Interviewer: The target is a thioredoxin family protein from Gammaproteobacteria.

Target sequence: MNQRLNFPARVGWTAPDFSLTGVDGNQWNLAASRGAMGLVVAFIANDCPYVKPIRGQLNAVANQLKAMGIGMIAINSNDPAISPDDSLPYMRALTREFNFAFPYLVDDKQIMAKAFGAETTPEFFGFNALMELQYRGRLGLKKDEPIEQSELMQAMHQIALTGQGPLEQIASVGCKIKGGNARRQVELDA

Starting minibinder: MSEEERRRLAREAFKKLPPQVKAAFGAAYLYAFTGPAAPLPPLPEGSEEPLKRAEEALKSLAKTPEERRRVERAFRELRREWRRLRR

Predicted complex (target, then binder):
């Protein structure tokens, strides 16, 4: 089993603004996405065996975050020219299948992935009410445990109370984000 | 005071504030020190005294008279919107 450790983004990094289209056809930016108590940004993909086991849990995450005043969005940064299962029609189909309770946004040019330093899916970025990064890691849910016991939810509970995430955070293991919306001319000609 | 120290002190103040005004503190922080407006949270009954505490804490983090005025403006807007939403 190949594991790739992601270094945490620097704690205290301020969330950048953005403008991305969701599968719902709406434009989403930081203000529309965040809650008054914070924001979780999840980098996921349709074509990722590390995301498949958790995608059925994401609504429970979003709903519990919402109860805490914390917004949630998911972002697909894979280039559909490289990964056709990450195209908008398939993203819509997945959203319908799971009835996602959060916006699922298109970042097919990896602008947000690069800005966040996101390298893998799934990967979760948790921001406090001051829009400072305080968690970067995995969902961290053991089989058959309630989602309240996930590493993500425990971190966001602490962040909501204190503004600060846990000192130790476990890097996510997952699929590499598949880059290059324009596909380099050399790659296309090969 | 460095930006890192200000953020640390803001987190410490946030932690000490009563829950009903934490969201207001965060929104005012963002408006005063980072620029873009944040969504205005609802304020429950009995928030007047805690809101004063939140404002004073945030004013103590202002490095310039302009930042202090932005903090005061943010809390004026929060109180105005709160009164409007209660109607």
């Amino acid at each position: 089993m190949n594991q790739r450790l992601n270094f945490p983004a620097r704690v205290g990094w301020t969330a950048p603004d953005f403008s991305l289209t969701g599968v719902d056809g709406n434009q989403w930016n930081l203000a529309a996405s965040r809650g008054a108590m914070g924001l979780v940004v999840a980098f996921i993909a349709n074509d990722c065996p590390y995301v498949k086991p958790i995608r059925g849990q994401l609504n429970a995450v979003a709903n519990q975050l919402k109860a805490m005043g914390i917004g949630m969005i998911a972002i697909n940064s894979n280039d559909p020219a490289i990964s056709p299962d990450d195209s908008l029609p398939y993203m819509r189909a997945l959203t319908r299948e799971f009835n996602f309770a959060f916006p699922y946004l298109v970042d097919d040019k990896q602008i947000m992935a690069k800005a966040f330093g996101a390298e893998t899916t799934p990967e979760f970025f948790g921001f406090n009410a001051l829009m400072e990064l305080q968690y970067r890691g995995r969902l961290g849910l053991k089989k058959d445990e309630p989602i309240e016991q996930s590493e993500l939810m425990q971190a966001m509970h602490q962040i909501a109370l204190t503004g600060q995430g846990p000192l130790e955070q476990i890097a996510s293991v997952g699929c590499k984000i598949k880059g290059g919306n324009a596909r380099r001319q050399v790659e296309l000609d090969a | 005071m460095s930006e890192e120290e200000r953020r640390r002190l803001a987190r410490e103040a946030f932690k000490k504030l009563p829950p009903q005004v934490k969201a207001a503190f965060g929104a005012a922080y963002l408006y005063a020190f980072t620029g873009p407006a944040a969504p205005l949270p609802p304020l429950p009954e009995g928030s007047e005294e805690p809101l004063k505490r939140a404002e004073e804490a945030l004013k103590s983090l202002a490095k310039t008279p302009e930042e202090r005025r932005r903090v005061e403006r943010a809390f004026r807007e929060l109180r105005r919107e709160w009164r409007r939403l209660r109607r």

Designer: Every structure and effect on binding here comes from computer prediction, not laboratory measurement.

Interviewer: The first mutant combines p.Pro42Asp in a binder loop and p.Glu67Gln in helix 4. Neither original residue steadily touches the target. Is predicted binding unchanged?

Designer: No, it goes up, and this becomes the current lead. Neither replacement makes steady contact, but binder Arg7 gains a hydrogen bond to the target's Leu130 backbone. Any benefit is presumably indirect, and neither edit can be credited alone.

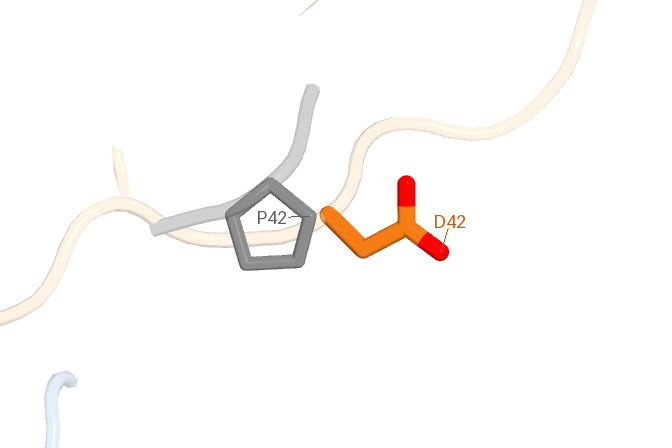
Close-up of p.Pro42Asp, with the old side chain gray and the new one orange; target residues, blue in these views, are too distant to appear. Throughout, dashed lines are the polar contacts of just the one model drawn; the description keeps to bonds found in a majority of the models.

Interviewer: Next come p.Arg7Gln and p.Lys22Leu. Arg7, in helix 1, has that hydrogen bond and a salt bridge to target Glu132. Lys22, in helix 2, lies against target Met37 and Leu161, hydrogen-bonding to the latter's backbone. Stronger or weaker than the current lead?

Designer: Much weaker in the prediction, with no reliable placement on the target. Glutamine lacks arginine's charge and leucine's side chain cannot hydrogen-bond, so either loss could matter.

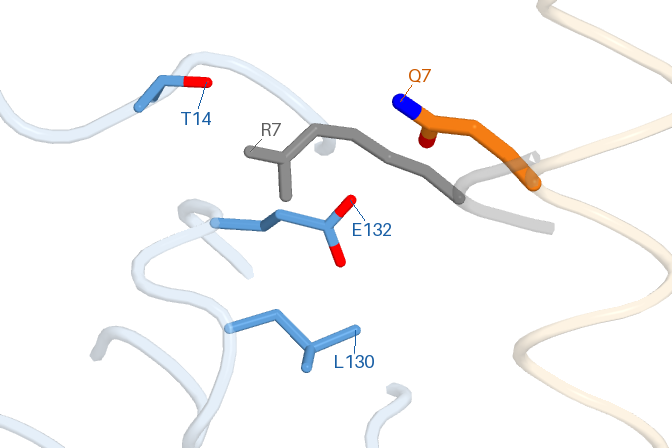
p.Arg7Gln overlaid on the lead's pose, near target Leu130 and Glu132.

Interviewer: Characterise p.Arg7Ala with p.Gly26Met. Arg7 holds target Leu130 and Glu132, while Gly26, in helix 2, grazes target Ala129 and Leu130.

Designer: Predicted binding is severely impaired, and the docking is uncertain. Alanine cannot form the salt bridge, and methionine may crowd a spot where glycine lets the helix approach closely.

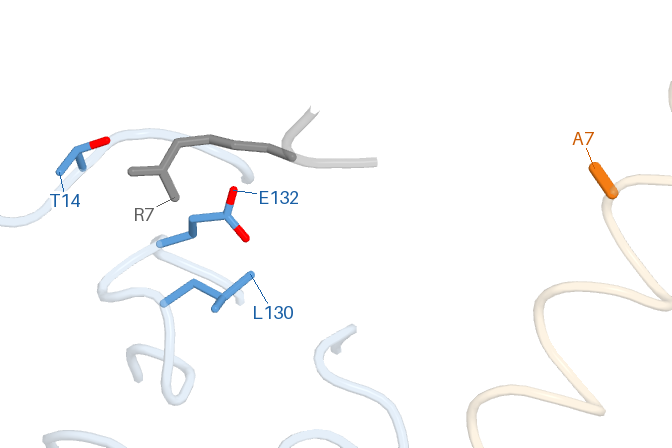
p.Arg7Ala overlaid on the lead's pose, near target Leu130 and Glu132.

Interviewer: How do p.Arg11Pro and p.Pro39Ile change binding? Arg11, in helix 1, also pairs with target Glu132, and the loop residue Pro39 brushes target Arg34 and Ala36.

Designer: They sharply erode modelled binding, leaving no dependable pose. Proline at 11 removes a charge and may disrupt the helix, while isoleucine at 39 may loosen the loop.

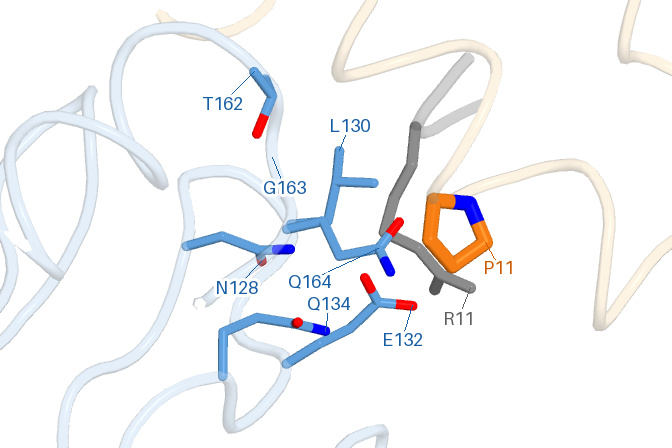
p.Arg11Pro overlaid on the lead's pose, near target Glu132 and Gln164.

Interviewer: Take p.Phe14Lys with p.Leu85Ala. Phe14, in helix 1, nestles against target Met37, Ala129 and Ala160 through Gly163. Leu85, in helix 4, has no steady contact. True or false: this mutant and the current lead bind about equally?

Designer: False; it is predicted to bind far worse and never docks convincingly. I suspect the charged lysine suits that largely nonpolar patch poorly, though p.Leu85Ala could also contribute.

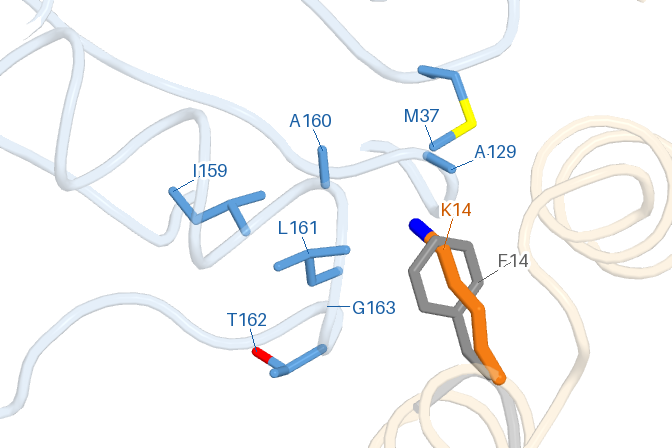
p.Phe14Lys overlaid on the lead's pose, near target Met37, Ala129 and Leu161.

Interviewer: Should p.Pro39Glu go into affinity maturation? Pro39 only skims target Arg34 and Ala36.

Designer: No; it seems to undermine predicted binding badly, and no trustworthy pose emerges. Glutamate might look like a partner for Arg34, but this lone edit suggests that proline's rigid ring matters more, perhaps by shaping the loop.

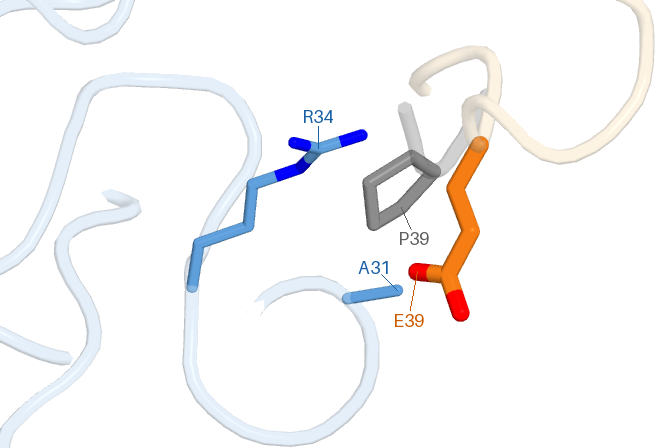
p.Pro39Glu overlaid on the lead's pose, near target Ala31 and Arg34.

Interviewer: In helix 1, Lys15 rests on target Thr162, and Pro39 has its light touch on target Arg34 and Ala36. Does p.Lys15Phe with p.Pro39Lys leave binding unchanged?

Designer: No, computed binding falls steeply, with no settled arrangement. Losing Pro39 may be enough, so this says little about phenylalanine at 15.

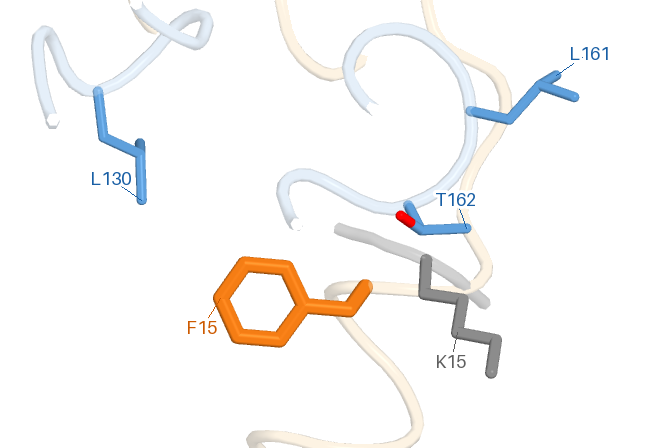
p.Lys15Phe overlaid on the lead's pose, near target Leu161 and Thr162.

Interviewer: What about p.Arg11Ser alone, at the residue that salt-bridges to target Glu132? A stronger binder or a weaker one?

Designer: A far weaker one by prediction, without a credible pose. Serine is short and neutral, so the likely cause is the lost salt bridge. With no accompanying edit, the effect belongs to position 11.

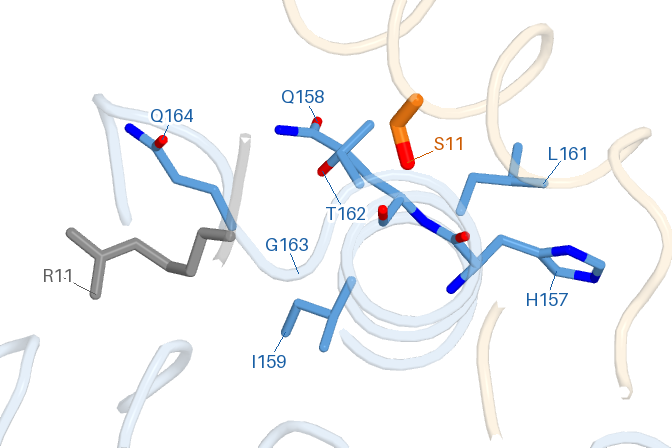
p.Arg11Ser overlaid on the lead's pose, near target Thr162, Gly163 and Gln164.

Interviewer: Characterise p.Phe14Thr with p.Lys22Arg. Phe14 covers the patch around target Ala129, and Lys22 contacts target Met37 and Leu161.

Designer: Modelled binding is heavily impaired, and the binder's position is unresolved. Threonine probably cannot cover what the aromatic ring does, though arginine may share the blame.

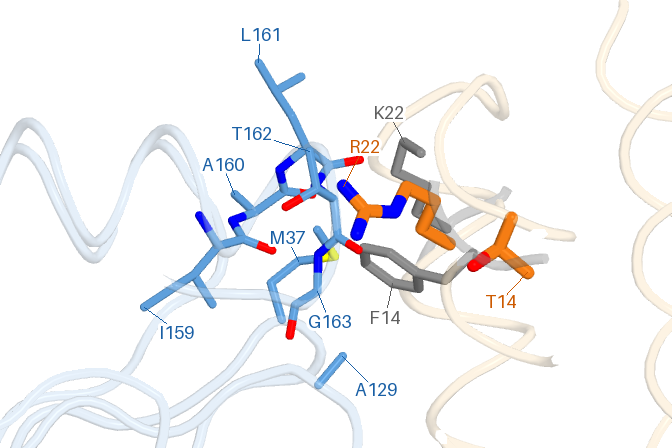
p.Phe14Thr and p.Lys22Arg overlaid on the lead's pose, near target Met37, Ala129 and Leu161.

Interviewer: Now p.Lys22Arg comes with p.Ala37Pro. Lys22 touches target Met37 and Leu161, and the backbone of Ala37, in the binder loop, hydrogen-bonds to target Arg34. How does binding change?

Designer: It erodes greatly in the prediction. Arg22 keeps the Met37 contact and the hydrogen bond but no longer packs against Leu161. Pro37 loses the bond to Arg34 and just grazes target Ala31. Either change might contribute; the edits aren't separated here.

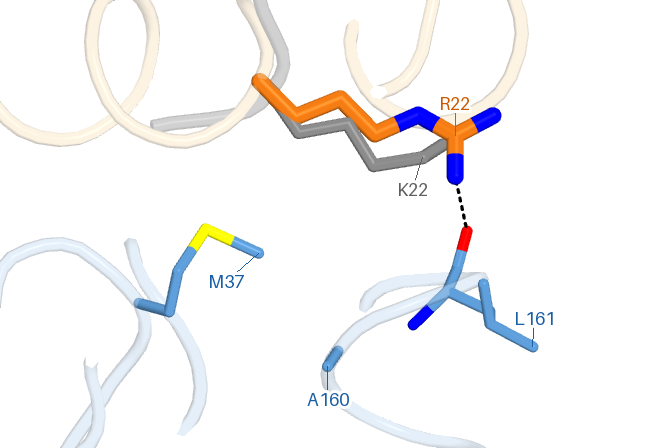
p.Lys22Arg beside target Met37, Ala160 and Leu161.

Interviewer: Consider p.Arg7Glu with p.Gly26Leu. Arg7 engages target Leu130 and Glu132, and Gly26 sits lightly by target Ala129 and Leu130. They bind about as well as the current lead: true or false?

Designer: False; the mutant is expected to bind far worse, and its placement is unreliable. Glutamate would plausibly repel Glu132, and leucine may be too bulky for glycine's space.

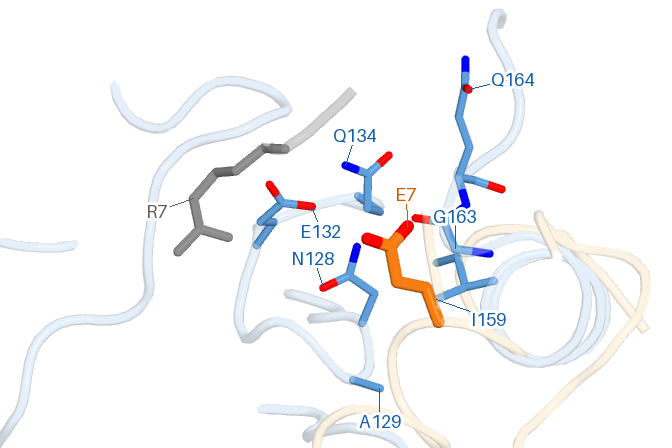
p.Arg7Glu overlaid on the lead's pose, near target Ala129 and Glu132.

Interviewer: Should p.Arg11Glu with p.Ala37Ile go forward? Arg11 pairs with target Glu132, and Ala37's backbone bonds to target Arg34.

Designer: No; predicted binding suffers greatly, with no clear docking. Since serine at 11 already does so much harm, reversing the charge could account for this without any effect from isoleucine.

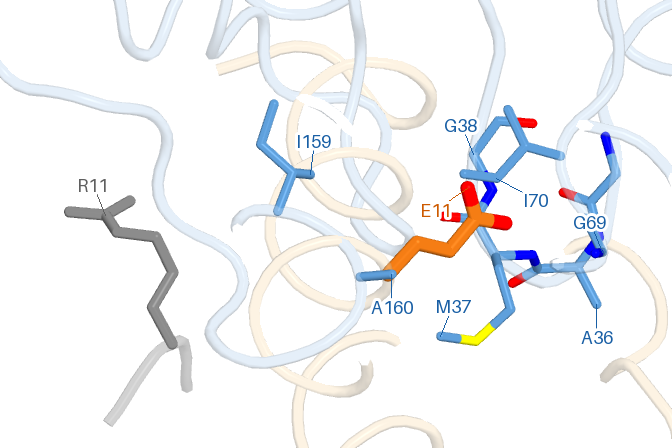
p.Arg11Glu overlaid on the lead's pose, with target Ala36, Met37 and Ala160.

Interviewer: In the binder loop, Ala38 brushes target Arg34 and Asp42 has no steady partner. Does p.Ala38Gln with p.Asp42Pro leave binding unchanged?

Designer: No, modelled binding drops a long way, and the pose shifts. Gln38 grazes target Ala31, and the restored Pro42 makes no steady contact. Binder Ala23 leaves target Ala36 and Met37, and binder Leu30 trades target Leu130 for Arg34. Binder Arg11 gains packing on target Glu132, and binder Phe25 on Leu130, apparently without compensating. An altered loop may be reseating helix 2.

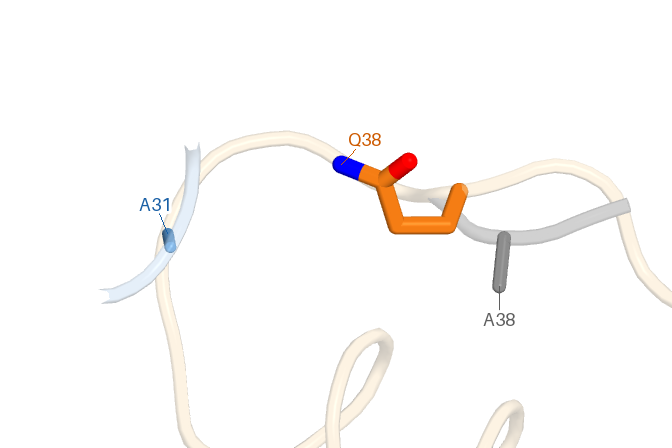
p.Ala38Gln beside target Ala31, with the earlier binder overlaid on the new pose.

Interviewer: Next are p.Ala10Tyr and p.Ala23Leu. Ala10, in helix 1, skims target Leu130, and Ala23, in helix 2, sits against target Ala36 and Met37. Stronger or weaker?

Designer: Much weaker, as computed, and no pose is convincing. Both edits enlarge small residues facing the target, so either may push the helices away.

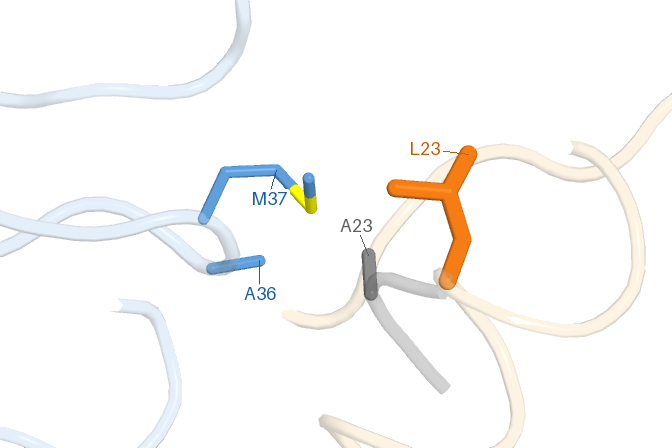
p.Ala23Leu overlaid on the lead's pose, near target Ala36 and Met37.

Interviewer: Characterise p.Phe14Tyr with p.Val71Ile. Phe14 lies on target Met37, Ala129 and Ala160 through Gly163, while Val71, in helix 4, has no steady contact.

Designer: Predicted binding is impaired, though less drastically. Tyr14 hydrogen-bonds to the target's Ala160 backbone but gives up Met37 and Leu161, and binder Ala23 loses target Ala36. Binder Arg11, Phe25 and Leu30 gain some packing. The hydroxyl's bond may not repay the lost nonpolar fit, although Ile71, still without steady contact, could matter too.

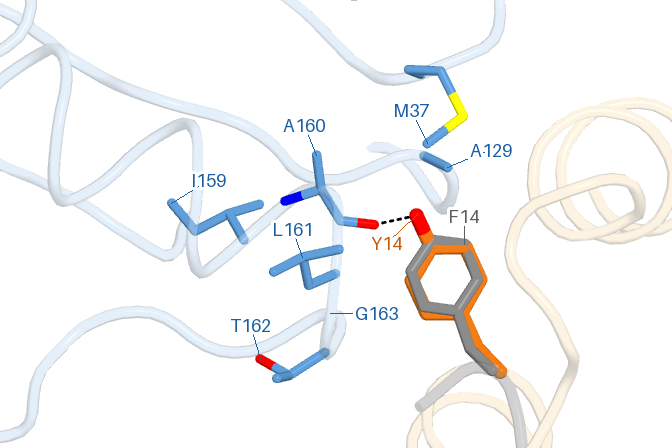
p.Phe14Tyr beside target Met37, Ala129, Ala160 and Leu161.

Interviewer: How does p.Thr34Asp change binding? This binder loop threonine has no steady contact with the target.

Designer: It boosts predicted binding and becomes the current lead. Asp34 makes no steady contact either, but binder Pro36 now packs against target Leu30, and binder Pro39 against target Arg34 and Gly35. Binder Phe14 loses target Ala160, binder Leu30 loses target Met131, and Ala37's backbone bond to target Arg34 disappears. Aspartate may favor a loop shape that seats the prolines better.

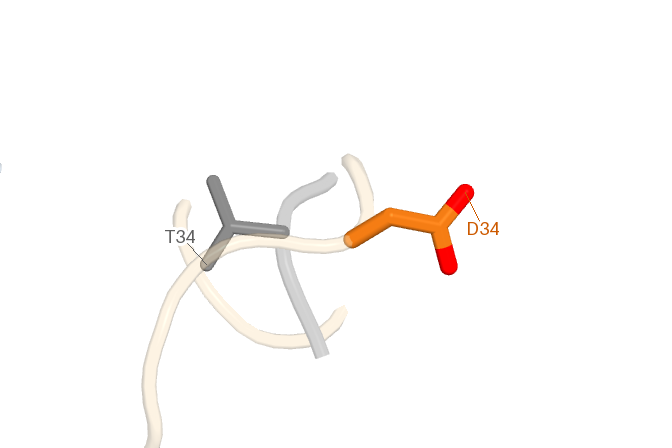
p.Thr34Asp, with no target residue close enough to draw.

Interviewer: Take p.Ala37Pro with p.Leu40Lys, both in that loop. Ala37 now only brushes target Ala31 and Arg34, and Leu40 has no steady contact. True or false: binding is about equal to the current lead's?

Designer: False; it is predicted to bind better, so both edits stay. Pro37 keeps the same light contacts, Lys40 makes no steady one, and binder Phe14 regains target Ala160. Unlike in the earlier p.Ala37Pro mutant, Lys22 is intact and there is no bond to Arg34 left to lose. Proline may now usefully stiffen the loop, but its effect can't be separated from lysine's.

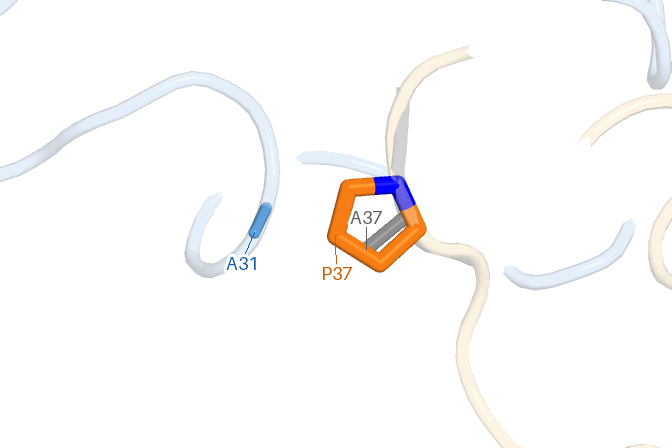
p.Ala37Pro beside target Ala31.

Interviewer: Which design is best overall?

Designer: That one, carrying p.Thr34Asp, p.Ala37Pro, p.Leu40Lys, p.Pro42Asp and p.Glu67Gln. It is predicted to bind far better than the start, with a confidently modelled interface.

Final sequence: MSEEERRRLAREAFKKLPPQVKAAFGAAYLYAFDGPPAPKPDLPEGSEEPLKRAEEALKSLAKTPEQRRRVERAFRELRREWRRLRR

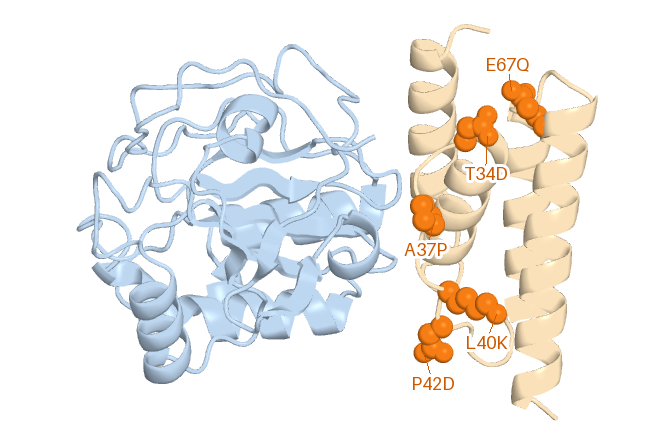
The whole final complex, with the target pale blue, the binder pale orange and side chains that differ from the start as orange spheres.

Interviewer: What does this target want from a binder?

Designer: The predictions favor long, positive side chains at binder positions 7 and 11, both arginines pairing with target Glu132. They favor phenylalanine at 14 against target Ala129 and Ala160 through Gly163, and lysine at 22 reaching target Met37 and the Leu161 backbone. Binder Lys15 rests on target Thr162, while binder Tyr29 and Leu30 cover target Leu130. In the loop, binder Pro36 meets target Leu30 and Met131, and binder Pro39 lies along target Arg34 through Ala36.

The clearest things to avoid, from single edits, are losing Arg11 or Pro39. Paired edits also warn against replacing Arg7, Phe14 or Lys22, and against adding bulk at 10, 23 or 26. The predicted gains come from keeping those helix contacts while changing residues with little or no target contact, mostly in the loop.